The surface covered by the binder in this series was a patch of short strands and connecting loops on the LexA repressor, where nonpolar and charged side chains lay close together. The binder was a 66-residue minibinder. All structures and effects on binding described here came from computed models of the complex, not from measurement.

Target sequence: MKGLTARQTEVLNFIKSFIREHKFPPTVREVSENFHMSVRGAYDHIKALEKKHVLRCNNMRSRAIEVLDHPEQQYASAAVAGNEKEEGLQHRIPILGSVAAGKPIHAEENWDGHVSVPSDFLRNGRHFALQIRGDSMTGAGIMEGDLAIVKEQSTAENGEIIVAMLEDSVTLKRFYREANRVKLQSENSKYPPMYTRDIRILGKLEHIIRTY

Starting binder: SPRFRYRSKEYPGIEIIVEPLENGTMKVRMLKFEGGKVTKRPYDIYTAEELKELLDKHYNFVERLS

A model of the two together, with the target as the first chain:
């Protein structure tokens, strides 16, 4: 390879051979083991090859090394290096499982996995996702099985759709502040409004993701 | 204190339990009957006027509970 040291060429050729044999790239650890170097040393070599535009590596994922072997691929990789940074601009949003009254919402025991959402869709602050169950919000177009993207906040404005903890239940309702109480309105005429003085707002609905 | 059961006029699987309180307000709990299961909404507080309006429009009396 033009401009590569002998050692850099050996590392690149190992990566190429590994991909050809296994149909997926080696991990940084597998490179380190093959060349009898530290994982940091292997990482530094991979970064040096990336600087020379002969491969690309997503540092945050296993088996993320991609060999660049086309003139168009090399040109697209310069532009795609920006695109990989854009791809790295996604947020992993935890999906809320169960939340007990008085427990922190972000405790790891409360999560049922994650969803990745482009950062451009998210306001400042922390977010979580909630799987929608039931039919209380169908009049707002929110259906059973929807995934709600919720901005974590403890306050709300009149007419906003919020997630609230009520005793041991998490619920999605339209919020209205009254003089000495809160009105929580279902968007379904089947259900009467709910009035409470004691509410824990978990967040405000921002987006709905629906899979068909 | 006495408790009263009402059934939705339009949605028979929706009921409310009402308990009048000493201060003149009403403790209300919605029940949903679906596929042999009963789910309960947390209690909330209605004024007597709000409850009367709700019942007049949407609910029939079923029984007094003891």

Each candidate carried one or more swaps in the parent sequence, meaning the best binder up to that point.

The first candidate changed K to N at position 32 in strand 3, Y to E at position 43 in a loop, and L to V at position 54 in the helix. It was expected to hurt binding. Neither it nor the starting binder could be placed reliably on LexA, so contacts offered no explanation, and the start remained the parent sequence.

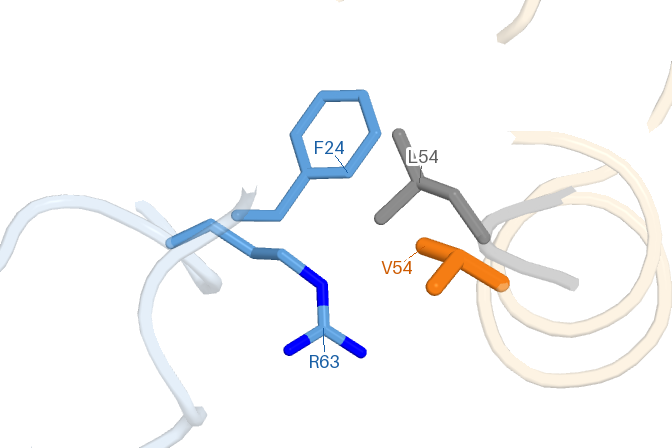
L to V at position 54 near target F24 and R63, with the old binder superimposed on the new pose (old side chain gray, new orange, target residues blue). In every panel, a dashed line is a polar contact in that particular model; only those that persist from model to model count as bonds in the text.

Swapping T to E at position 25 in strand 3, together with Y to A at position 43, was expected to help greatly. The binder now settled into a defined position, with E25 forming a salt bridge to target R197 and A43 just grazing target E167. The new charge pair may have anchored it, or removing a bulky ring may have let the loop approach. Their shares could not be separated, and both swaps were carried forward.

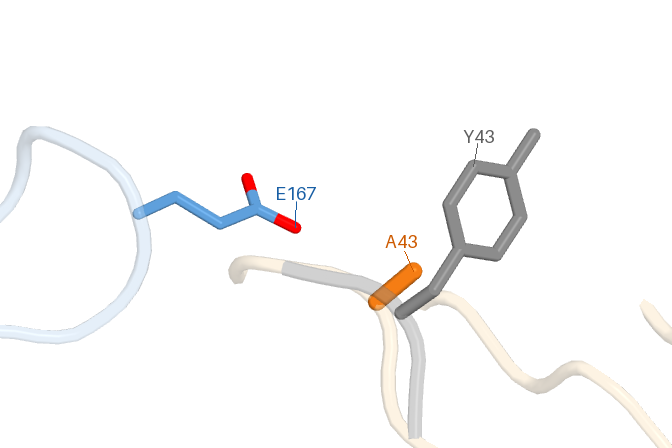
Y to A at position 43, beside target E167.

A change of Y to D at position 46, in strand 5, was expected to hurt badly. Y46 had rested against target Y195 and hydrogen-bonded to the backbone of target P193, whereas the aspartate variant had no dependable placement. A short carboxylate probably could replace neither the ring's surface nor the tyrosine's reach.

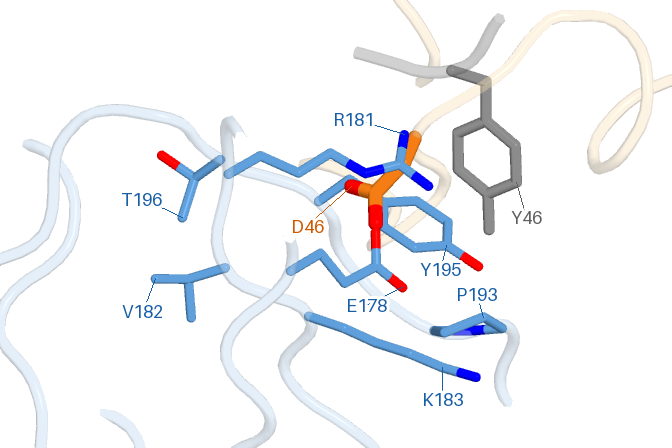
Y to D at position 46, overlaid on the earlier pose near target R181, P193 and Y195.

The next candidate, M to L at position 30 in strand 3, was expected to help a great deal. Both side chains lay against target Y191 and P192, while binder R41 gave up its packing on target P192 and its hydrogen bond to the backbone of target P193. Those contacts did not explain so large a gain, though the less flexible leucine may have fitted the rings more economically. L30 joined the parent sequence.

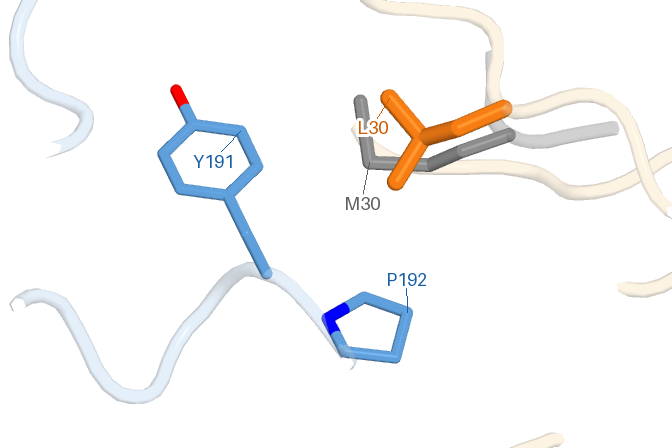
M to L at position 30, with target Y191 and P192.

Pairing P to R at position 42 with E to Q at position 50 was expected to hurt severely. From its loop, P42 had nestled against target L166, E167, S169 and M194, and E50 in the helix had made a salt bridge with target R181. Afterward the binder's position became uncertain. A long cation seemed a poor substitute for a compact, rigid ring, but neither swap was tested alone.

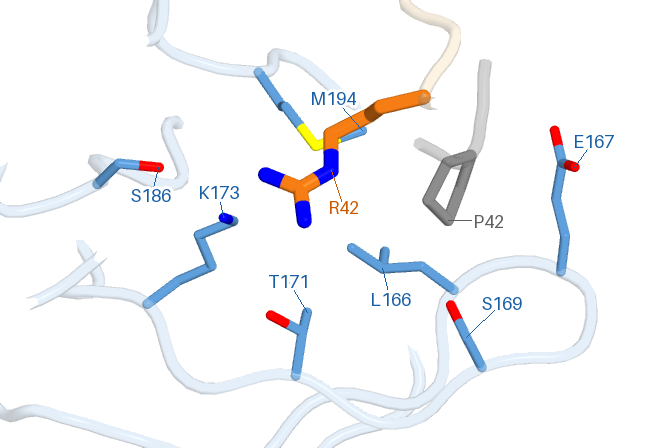
P to R at position 42, among target L166, E167, S169 and M194.

With R to Q at position 41 in the same loop and Y to F at position 59 in strand 6, the expected effect was to hurt binding considerably. R41 had hydrogen-bonded to the backbone of target P192 and leaned on target M194, while glutamine only brushed target Y191 and M194. Y59 had lightly touched target K190 and P192, and F59 kept no lasting contact. Both positions appeared to loosen.

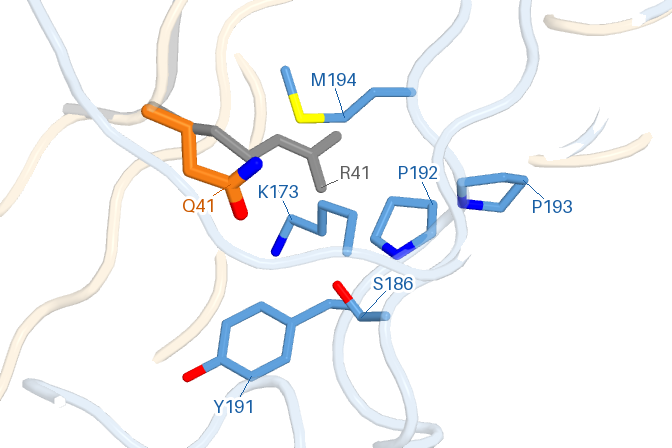
R to Q at position 41, with target Y191, P192 and M194.

On its own, R to Q at position 41 was expected to hurt. Glutamine again lacked the hydrogen bond to target P192, merely skimming target K173, Y191 and M194, so arginine's length was probably useful in this setting. The loss was milder than with the pair, suggesting that F59 had added to the damage there.

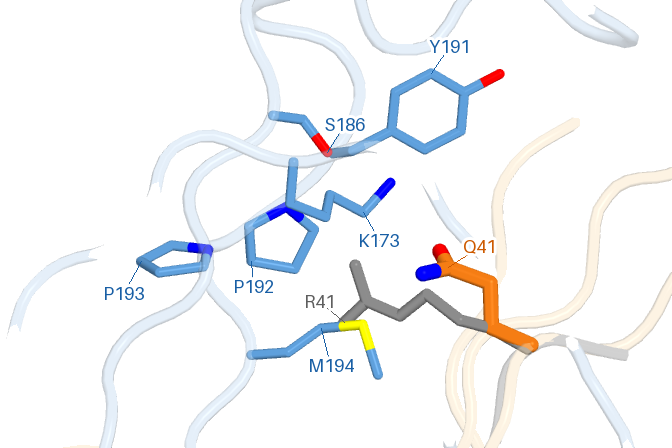
R to Q at position 41 as a single swap, near target K173, Y191 and M194.

Another candidate combined I to L at position 14 in strand 2, R to K at position 41, and Y to H at position 46, and was expected to make little difference. L14 covered target K190 and Y191 as isoleucine had. H46 stayed against target Y195 without the hydrogen bond to target P193, and K41 made no persistent contact. Binder E50 gained packing on target Y195, while binder L30 and K32 lost theirs on target P192 and Y191, respectively. A ring at position 46 seemed to matter more than its hydrogen bond, although compensation among the swaps was possible. The parent sequence stayed.

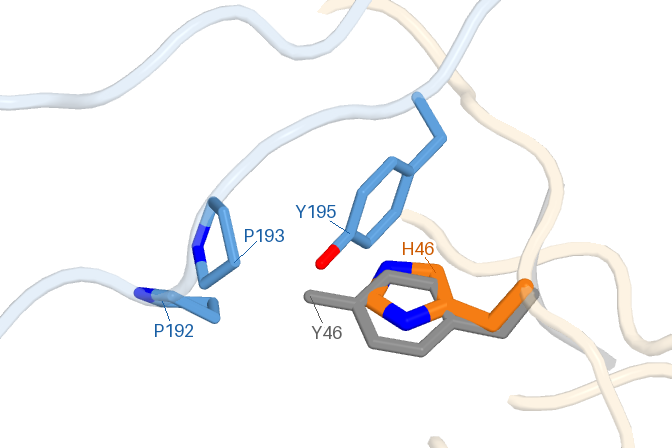
Y to H at position 46, alongside target P192, P193 and Y195.

Changing E to Q at position 25 and R to F at position 41 was expected to hurt sharply. The swaps removed the charge that paired with target R197 and the arginine that reached the backbone of target P192, and no trustworthy arrangement emerged. That fitted an anchoring role for E25, but the phenylalanine could also have been responsible.

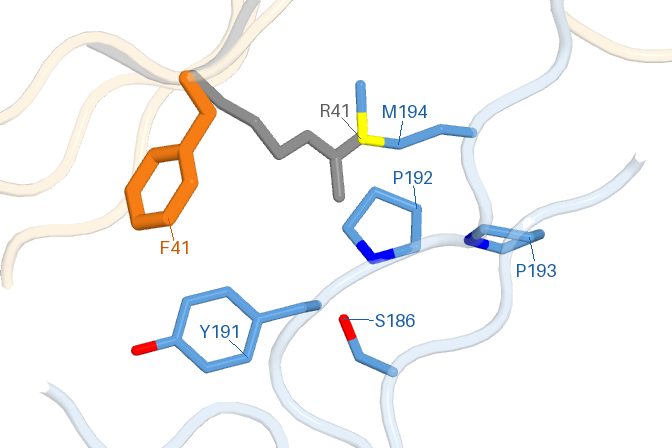
R to F at position 41, overlaid on the earlier pose beside target Y191, P192 and M194.

The combination of E to D at position 25, I to V at position 45, and E to Y at position 50 was expected to hurt greatly. In the parent sequence, the glutamates had paired with target R197 and R181, and I45 in strand 5 had joined target Y195 through a main-chain hydrogen bond. The variant could not be positioned with confidence. A shorter acid might have fallen short of its partner, or tyrosine might have crowded the helix contact, but the cause remained unresolved.

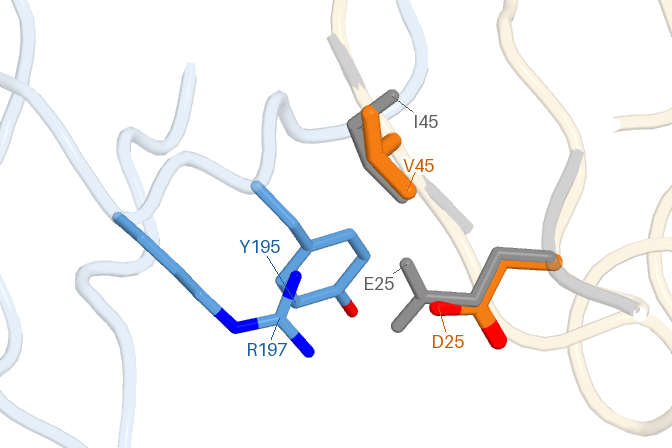
I to V at position 45 and E to D at position 25, overlaid on the earlier pose with target Y195 and R197.

Next came R to Q at position 41, D to S at position 44 in strand 5, and Y to F at position 59, which together were expected to help. Like the aspartate, S44 touched target M194 and hydrogen-bonded to the backbone of target Y195, though it no longer packed against that tyrosine. Q41 made only glancing contacts, F59 settled onto target P192, and binder Y11 gained packing on target S189.

The same swaps at 41 and 59 had done badly without serine, so the reversal could be credited to position 44. A small neutral side chain probably cost less to shield from water than a carboxylate in this rather nonpolar spot. All three swaps entered the parent sequence.

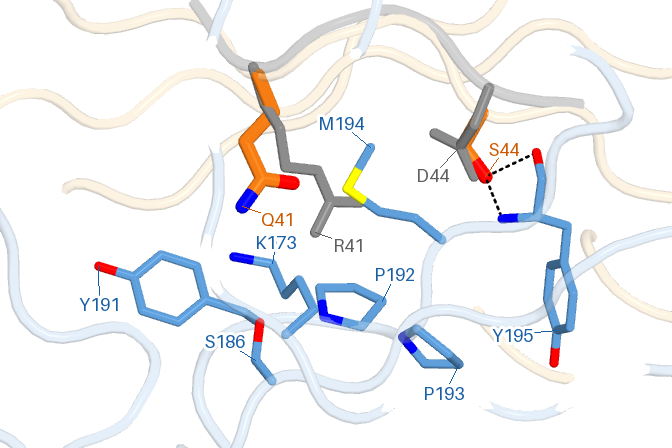
D to S at position 44 and R to Q at position 41, with target K173, Y191, M194 and Y195.

Swapping R to A at position 29 in strand 3 and S to M at position 44 was expected to hurt heavily. R29 had formed a salt bridge with target E167, and S44 had sat close to the backbone of target Y195. The models no longer supported a clear docking. Loss of the charge pair, added bulk at 44, or both could have caused this.

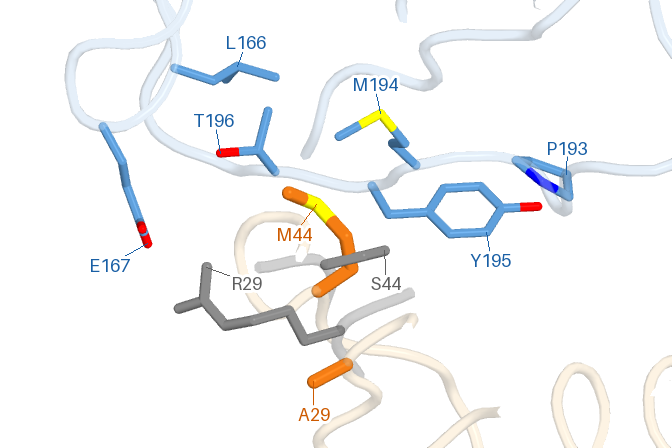
S to M at position 44 and R to A at position 29, near target E167, M194 and Y195.

A lone swap of E to W at position 50 was expected to hurt. In place of the salt bridge to target R181, tryptophan spread over target R181, Y195, T196 and R197. Binder E53 took over the salt bridge, binder Y46 gained a hydrogen bond to the backbone of target Y195, and binder H58 met target P192. However, binder I45 lost its main-chain bond to target Y195, and binder P42 and S44 drew away from target E167 and M194, respectively. The large ring seemed to gain surface at the expense of strand pairing.

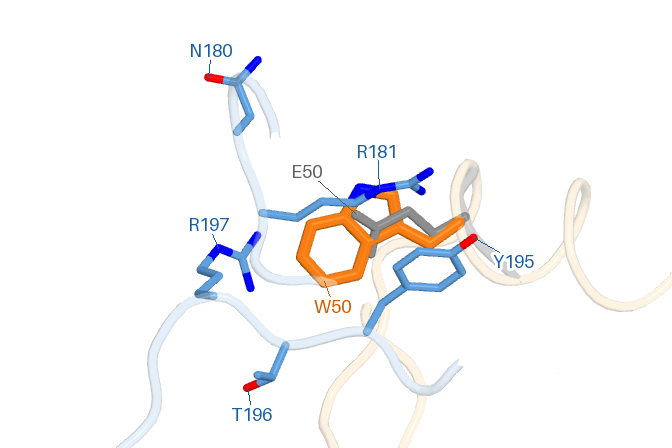
E to W at position 50 with target R181, Y195, T196 and R197, the old binder superimposed on the new pose.

Together, Y to Q at position 11 in a loop and F to D at position 59 were expected to hurt substantially. Y11 had hydrogen-bonded to target S189 and lain across target S189 and K190, but glutamine kept only the lysine contact. D59 abandoned target P192. Binder K32 was no longer near the like charge of target K190, yet any relief was apparently outweighed by losing the aromatic rings.

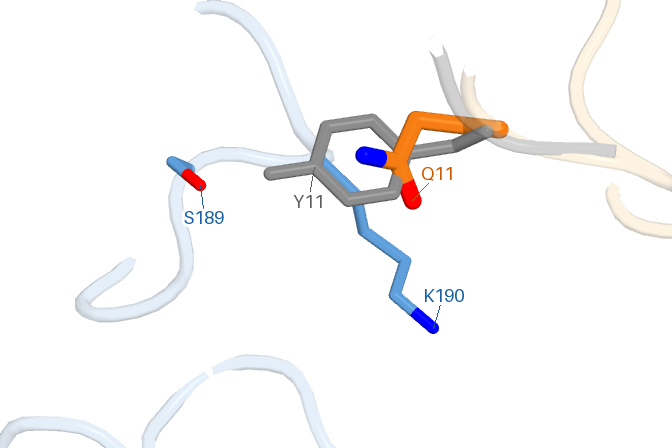
Y to Q at position 11, next to target S189 and K190.

Exchanging E to L at position 50 was expected to leave binding about the same. Leucine traded the salt bridge for packing against target R181 and Y195. The charge thus seemed dispensable when a moderately sized side chain covered the spot without the rearrangement seen with tryptophan. The parent sequence kept E50.

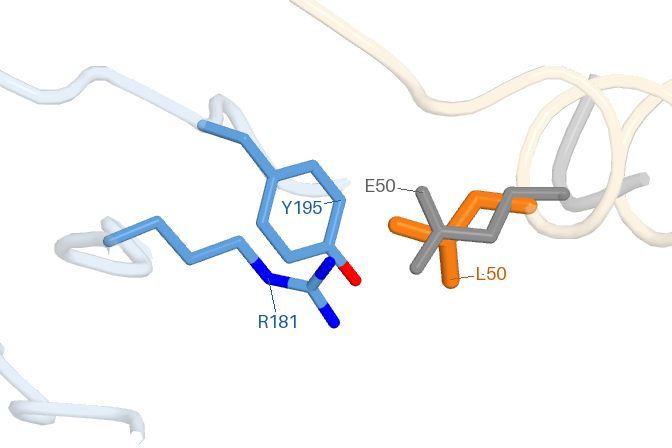
E to L at position 50, with target R181 and Y195.

A candidate with Q to M at position 41 and E to D at position 50 was expected neither to help nor to hurt appreciably. The shorter acid still paired with target R181, while methionine made no stable contact where glutamine had made only faint ones. Binder F59 left target P192 and binder K32 moved away from target K190, perhaps with offsetting effects. Neither swap was retained.

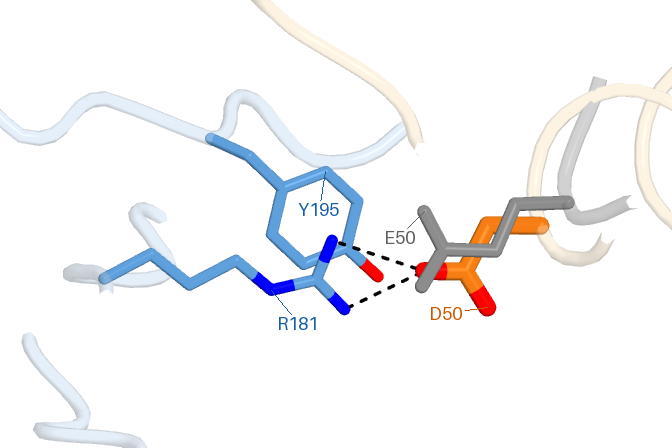
E to D at position 50, beside target R181 and Y195.

Taken together, I to R at position 14, P to A at position 42, and L to F at position 54 were expected to hurt greatly. Binder I14 had rested on target K190, binder P42 on target L166, E167 and M194, and binder L54 on target P192. The variant had no reliable placement. Repulsion from the lysine, a looser loop and crowding of the target proline were all plausible, and none was isolated.

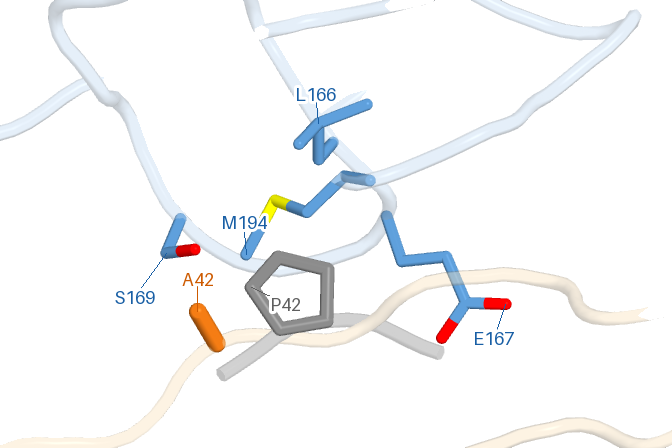
P to A at position 42, among target L166, E167, S169 and M194.

Changing G to K at position 13, K to E at position 40, and F to Y at position 59 was expected to have little net effect. Positions 13, in a loop, and 40, in strand 4, had no sustained contact with LexA before or after, which probably explained their tolerance of new charges. Where F59 had lain against target P192, Y59 only grazed target K190 and P192, and binder Y11 lost its packing on target S189. The parent sequence was unchanged.

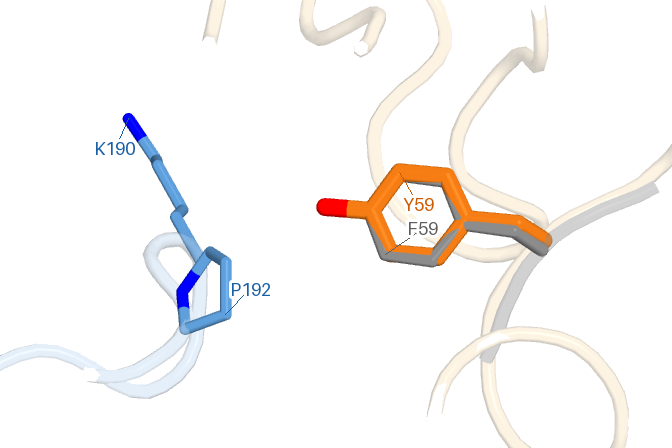
F to Y at position 59, near target K190 and P192.

The best design overall carried E25, L30, Q41, A43, S44 and F59. It had a confidently modelled interface and was predicted to bind far better than the start.

Final binder: SPRFRYRSKEYPGIEIIVEPLENGEMKVRLLKFEGGKVTKQPASIYTAEELKELLDKHFNFVERLS

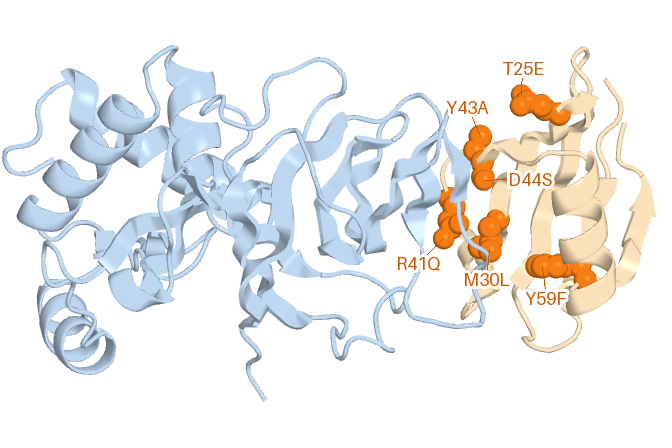
The final complex, with LexA pale blue, the binder pale orange, and side chains that differ from the start as orange spheres.

The predictions favored a binder that paired strand 5 with the backbone of target Y195, using a small neutral residue at 44, the main chain at 45 and a ring at 46. They favored leucine at 30 against target Y191, within a nonpolar surface where binder Y11 and I14 covered target K190, binder L54 and F59 covered target P192, and binder P42 met target L166 and M194. Binder E25, R29 and K32 supplied opposite charges for target R197, E167 and D135, though none was tested alone. Position 50 accepted an acid or leucine. The clearest things to avoid were aspartate at 44 or 46 and tryptophan at 50. Less certainly, since the swaps came in groups, the predictions also disfavored removing binder P42, E25, R29 or the rings at 11 and 59.